# Reading a nanobody interface on a DUF2017 protein

An arginine projected from a helix at this binding site, placing a positive charge beside a stretch of hydrophobic side chains and scattered acids. It belonged to the target, a DUF2017 family protein from Verrucomicrobiota, and the binder was a 125-residue nanobody. Every structure and binding outcome here came from computation rather than experiment.

Target sequence: MRLVEAKDGLFVFHLAKRERALLTHVLKMFPVGSGPVAPLSKSGDEQKLAEHERSLEEALAEQRTEHKRLLDAFLGEQGRFAEDKSGFRLRLTTAQMDWLLRVLNEVRVGLWMKLGRPEELAPLVLAGQLDSVVAMEICALFQSRLLAALGGRQE

Starting nanobody: EVQLLESGGGEVQPGGSLRLSCAASGFTVSEGLMSWYRQAPGKQREWVSTILALGATAYAESVKGRFTISRDNAKNTLYLQMSSLRAEDTAVYYCAKSESLFMGDVTNPDNYDYWGQGTLVTVKP

This is the structural model for those sequences.
Amino acid sequence: MRLVEAKDGLFVFHLAKRERALLTHVLKMFPVGSGPVAPLSKSGDEQKLAEHERSLEEALAEQRTEHKRLLDAFLGEQGRFAEDKSGFRLRLTTAQMDWLLRVLNEVRVGLWMKLGRPEELAPLVLAGQLDSVVAMEICALFQSRLLAALGGRQE
Amino acid sequence: EVQLLESGGGEVQPGGSLRLSCAASGFTVSEGLMSWYRQAPGKQREWVSTILALGATAYAESVKGRFTISRDNAKNTLYLQMSSLRAEDTAVYYCAKSESLFMGDVTNPDNYDYWGQGTLVTVKP
Repeated sequence: MRLVEAKDGLFVFHLAKRERALLTHVLKMFPVGSGPVAPLSKSGDEQKLAEHERSLEEALAEQRTEHKRLLDAFLGEQGRFAEDKSGFRLRLTTAQMDWLLRVLNEVRVGLWMKLGRPEELAPLVLAGQLDSVVAMEICALFQSRLLAALGGRQE
Repeated sequence: EVQLLESGGGEVQPGGSLRLSCAASGFTVSEGLMSWYRQAPGKQREWVSTILALGATAYAESVKGRFTISRDNAKNTLYLQMSSLRAEDTAVYYCAKSESLFMGDVTNPDNYDYWGQGTLVTVKP
């Protein structure tokens, strides 16, 4: 994924066919749910706390469903990935850059939580967790490219 | 077309060192997972080491601390630096790549779609 133009708040990237497939794959993993939130208190009013926790879980689930709809609409938009001779061009506004960074981070952190919040990823390669580690790495690679473009490290 | 070509094999005394190279074409070594395997005479192919896209590495227990996997993105080449070589390291060494990055198990040779021709390493008794 290579930045080819940055002008007037518009960022144009070039993606090889494989890079588009990888980006689409990890974005389609959204949302990576981790389950219910932790209890907020250990007070003696467990029934009221359970109601608040259930209400929060419902609100978070609704938010994830809406973000999933927006992501699917973005990926399915005609011309979003404009084909050329060597791959695809992806045009992003600054707002879309920020939004994709958040989606990629939510996928990466969600996978990290499902793996048990490991301190090191290398041991998981042999523990039957390879595909999750690879997906986290792909997310990190795309985040790095988007951040570099926003930081203006072009020369 | 994906092609892998190993080189750098040869004869070496016990305790010696060799560096194997795997020249890749038809794909970029930094965009995926790559592995080294070896096959001693009369035995099955054995996993040696793997490097992931961001540089995470894993090693077979028999080679930990003696072998180092690395790559040079500018030359599109995978390396295996071998040191403290022993007679039991004598084998044909192969580099390998899967079509898919999401292959499940690096230690299963059936999960790899592309193999080089191999390079022979002989450690004298």

Numbering runs sequentially along each chain, with no antibody scheme. Each design was built from and compared with the best so far, called the parent.

## CDR1 and CDR2 against the target helices

The interaction made by the G32N+A53Y design gained predicted strength over the start. In CDR1, Gly32 had no steady contact, whereas Asn32 lay against target Arg18 and hydrogen-bonded to it. In CDR2, Tyr53 kept alanine's backbone hydrogen bond to target Glu137 and added packing against the target's hydrophobic Leu22, Val134 and Ile138. Either mutation could have supplied the gain, and both were carried forward.

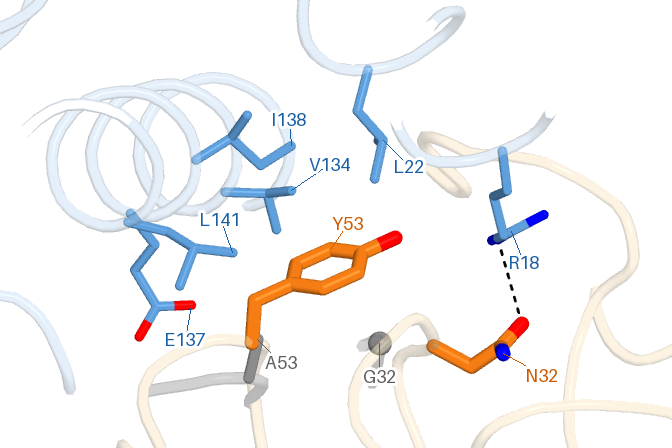
G32N+A53Y is shown with target Arg18, Leu22, Val134, Glu137 and Ile138, with old side chains gray, new ones orange and target residues blue. In every panel, a dashed line is a polar contact in that particular model; only those that persist from model to model count as bonds in the text.

L33Y, in CDR1, was a large predicted loss for binding. Leu33 had rested on target Val134, but the tyrosine design could not be placed reliably. The larger ring may not have fitted.

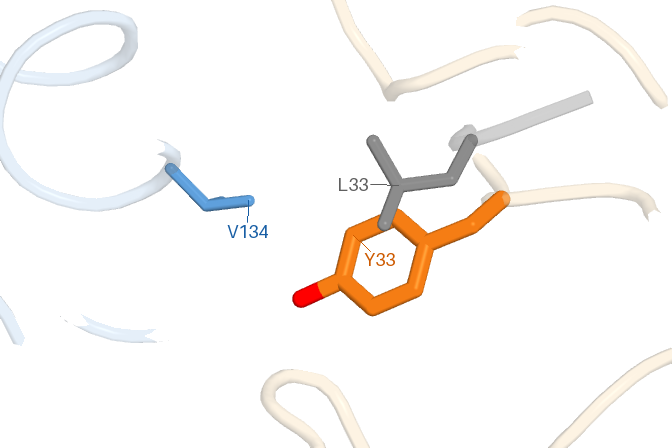
L33Y is shown beside target Val134.

Swapping in A56K left the nanobody a weaker predicted binder. Alanine and lysine alike only grazed target Glu137 from CDR2, so the added charge made no salt bridge. Elsewhere, binder Tyr53 left target Val134 and binder Ser100 lost a backbone hydrogen bond to target Arg18, but the local contacts offered no explanation.

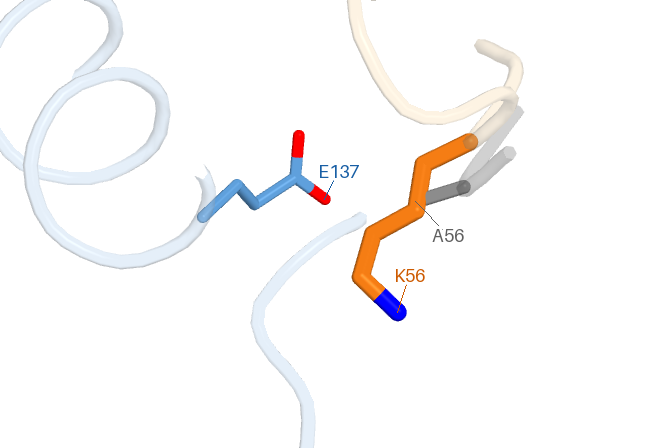
A56K is shown near target Glu137.

With the parent as the baseline, Y53W lowered predicted affinity. Tryptophan still reached target Leu22 and Ile138 and added Leu141, but gave up Val134 and the backbone hydrogen bond to Glu137. Its bulk may have shifted CDR2 out of position.

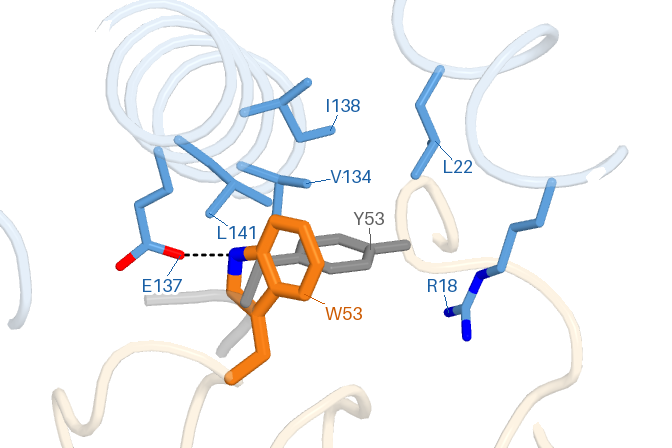
Y53W is shown among target Leu22, Val134, Glu137, Ile138 and Leu141.

The E31W design made a stronger modelled interaction and became the parent. In CDR1, Glu31 had held a negative charge close to target Glu19. Tryptophan removed that repulsion, kept the backbone hydrogen bond to target Arg18, and spread across the target's Met1, Glu19, Leu22, Leu141 and Phe142.

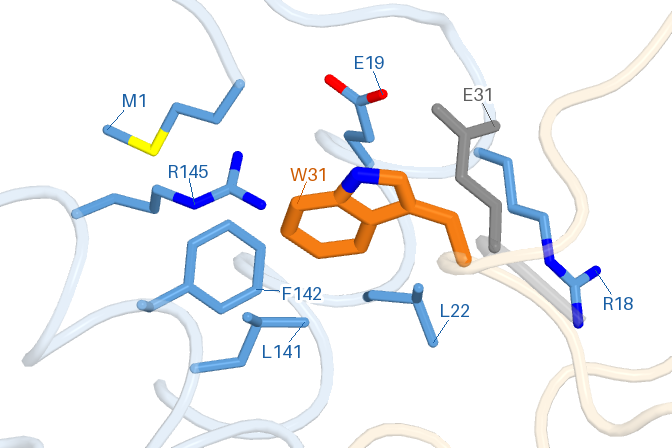
E31W is shown with target Met1, Arg18, Glu19, Leu22, Leu141 and Phe142.

W31I was predicted to be roughly binding-neutral, and the parent kept tryptophan. Isoleucine retained the backbone hydrogen bond but touched only target Arg18 and Glu19. Since this smaller footprint served about as well, replacing the acid with a hydrophobic residue probably mattered more than the ring's reach.

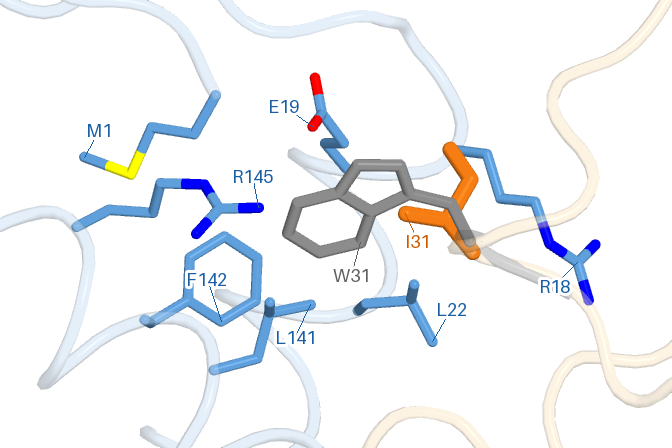
W31I is shown with target Met1, Arg18, Glu19, Leu141 and Phe142.

Swapping in Y53L left an about equally good predicted binder, so tyrosine stayed. Leucine lost the hydrogen bond to target Arg18 and contact with Leu22 and Val134, yet still covered Ile138 and Leu141. Unlike tryptophan, it preserved the backbone hydrogen bond to target Glu137, suggesting that fit counted for more than aromaticity.

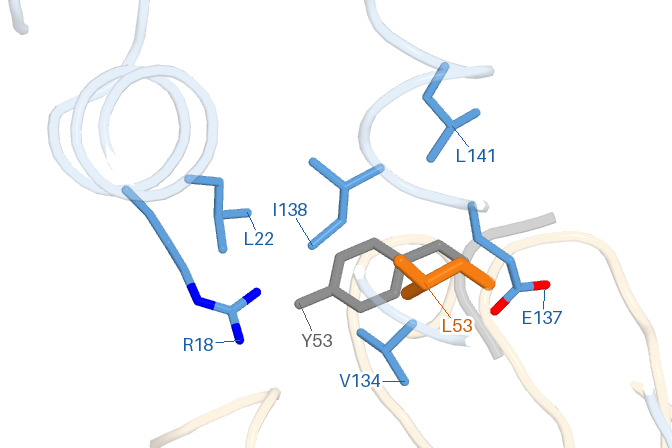
Y53L is shown with target Arg18, Glu137, Ile138 and Leu141.

## CDR3 around target Asp131

Relative to the parent, F102I+T107M lowered predicted affinity sharply. Phe102 had contacted the target's His25, Asp131, Val134, Ala135 and Ile138, while isoleucine reached only the first two. Met107 settled against target Leu126, which threonine had merely brushed, and binder Gly104 lost its backbone hydrogen bond to target Asp131. Losing the ring was a plausible cause, although the mutations were not separated.

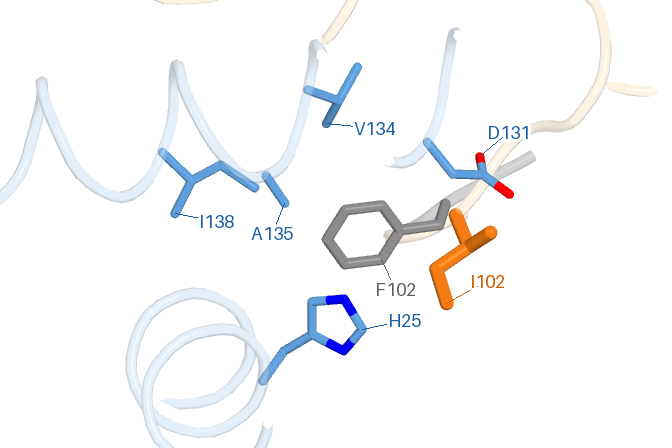
F102I is shown with target His25, Asp131, Val134, Ala135 and Ile138.

The interaction made by the F102L+G104Y design lost much of its predicted strength. No dependable bound arrangement emerged, so its contacts could not be read. The pair removed the phenylalanine ring and put bulk where glycine's backbone had bonded to target Asp131. Either could have disrupted CDR3.

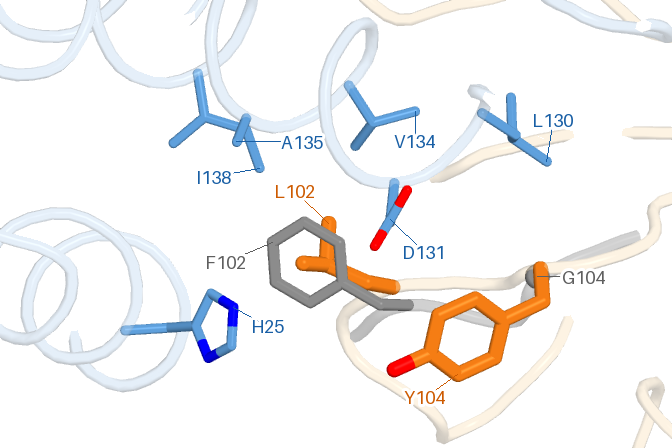
F102L+G104Y is shown with target His25, Leu130, Asp131 and Val134.

## CDR2 near target Val125

L52Y was a large loss for computed binding. Leu52 had leaned on target Glu137, and with tyrosine the binder's placement became uncertain. As at binder position 33, a space suited to leucine may have been too tight for a long, rigid ring.

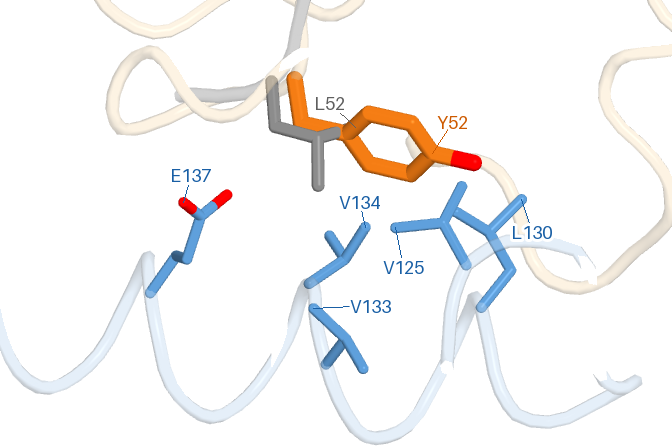
L52Y is laid onto the parent's pose beside target Val125, Leu130, Val133, Val134 and Glu137.

Swapping in A58V made the nanobody a stronger predicted binder, and valine was carried forward. Ala58 had touched target Val125, and valine reached Ala122 as well. Its extra methyl groups probably filled a little spare room on this nonpolar surface.

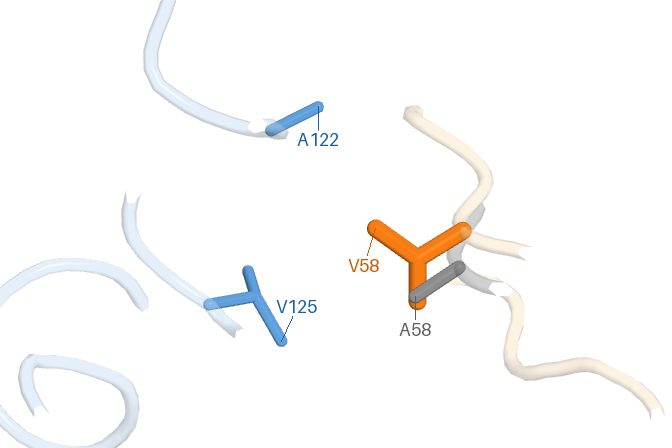
A58V is shown with target Ala122 and Val125.

## CDR1 and CDR3, from target Arg18 to Asp131

Against this new parent, N32D+S98R lowered predicted affinity. Asp32 exchanged asparagine's hydrogen bond for a salt bridge to target Arg18, while Arg98 in CDR3, like serine before it, hardly met the target. Binder Ser100 lost its backbone hydrogen bond to Arg18. The cost of desolvating aspartate, or of bringing two arginines close, may have outweighed the new charge pair.

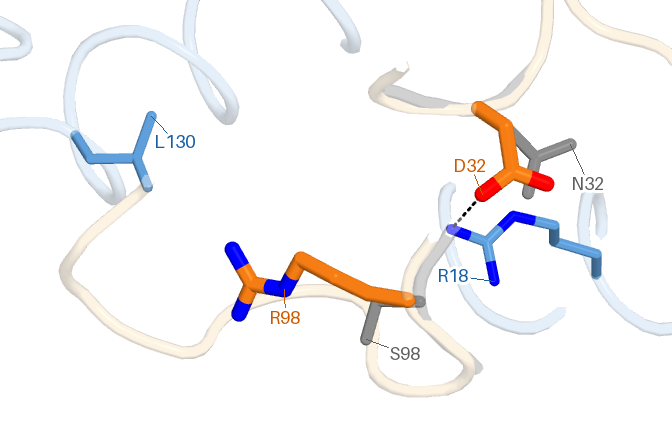
N32D+S98R is shown with target Arg18 and Leu130.

The G104A design's interaction lost modelled strength against the parent. Alanine gave up glycine's backbone hydrogen bond to target Asp131 and only skimmed Leu130. That bond may have required a close approach or backbone geometry that a methyl group hindered.

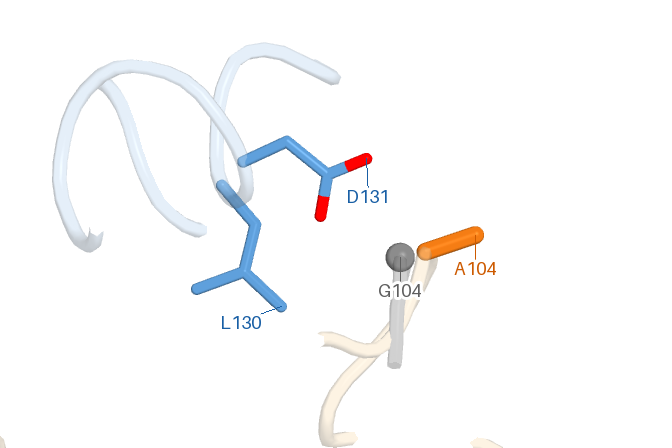
G104A is shown with target Leu130 and Asp131.

W31E+F102L was a predicted loss for binding. Glu31 restored the like charge beside target Glu19 and shed tryptophan's hydrophobic contacts. Leu102 kept target His25 and Asp131 but, like isoleucine, missed Val134 and Ala135. Both mutations could have contributed.

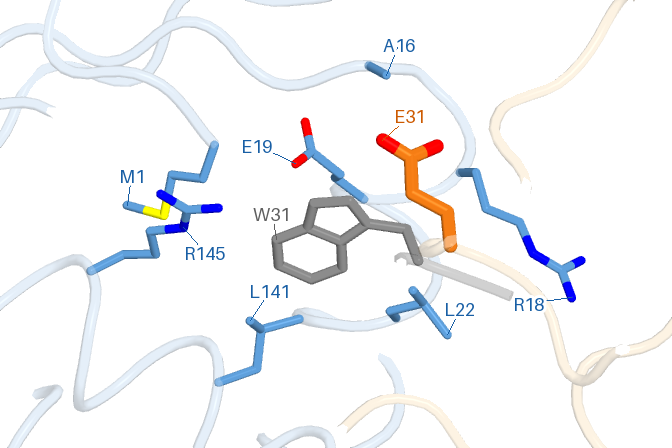
W31E is shown with target Met1, Arg18, Glu19 and Leu141.

Swapping in W31D+L101P left a weaker predicted binder. Asp31 brought negative charge near target Glu19 and lost both tryptophan's packing and its backbone hydrogen bond to Arg18. In CDR3, Leu101 had covered target Arg18, Ala21 and Leu22, whereas proline met Leu22 and Val134. Repulsion fitted the earlier results at position 31, but proline may also have reshaped its loop.

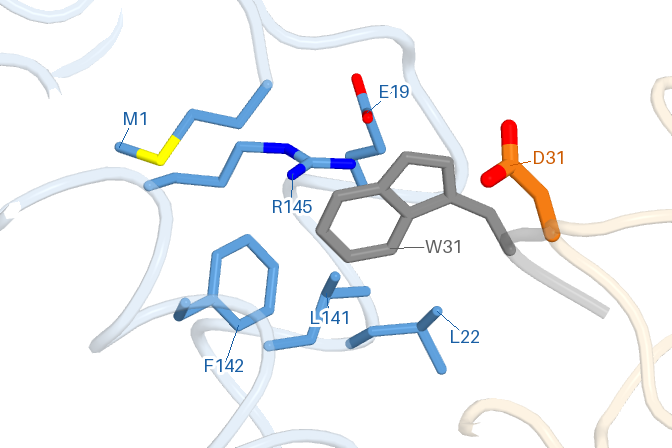
W31D is shown with target Met1, Glu19, Leu22, Leu141 and Phe142.

## The whole interface

The best design carried E31W+G32N+A53Y+A58V. Its predicted binding was far better than that of the start, and its interface was modelled with confidence.

Final nanobody: EVQLLESGGGEVQPGGSLRLSCAASGFTVSWNLMSWYRQAPGKQREWVSTILYLGATVYAESVKGRFTISRDNAKNTLYLQMSSLRAEDTAVYYCAKSESLFMGDVTNPDNYDYWGQGTLVTVKP

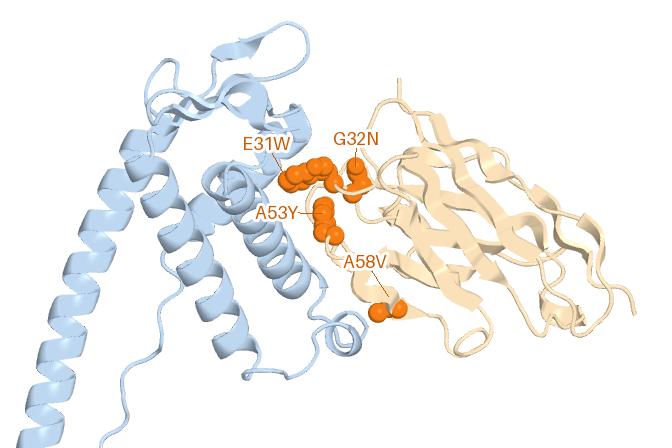
The final complex is shown with the target pale blue, the binder pale orange and the side chains that differ from the start as orange spheres.

In CDR1, the predictions favored a hydrophobic residue, tryptophan or isoleucine, at position 31 beside target Glu19. Binder Asn32 offered a neutral hydrogen-bond partner for target Arg18, though it was never tested alone. In CDR2, they favored tyrosine or leucine at 53, with the backbone bond to target Glu137 intact, and valine at 58 against target Ala122 and Val125. In CDR3, they favored Gly104 beside target Asp131 and, on evidence from paired mutations, Phe102 reaching target Val134 and Ala135.

The predictions disfavored an acid at binder position 31, tyrosine in place of Leu33 or Leu52, tryptophan at 53, lysine at 56 and even a methyl group at 104. Overall, they preferred hydrophobic side chains sized to the available space, with the backbone hydrogen bonds left undisturbed.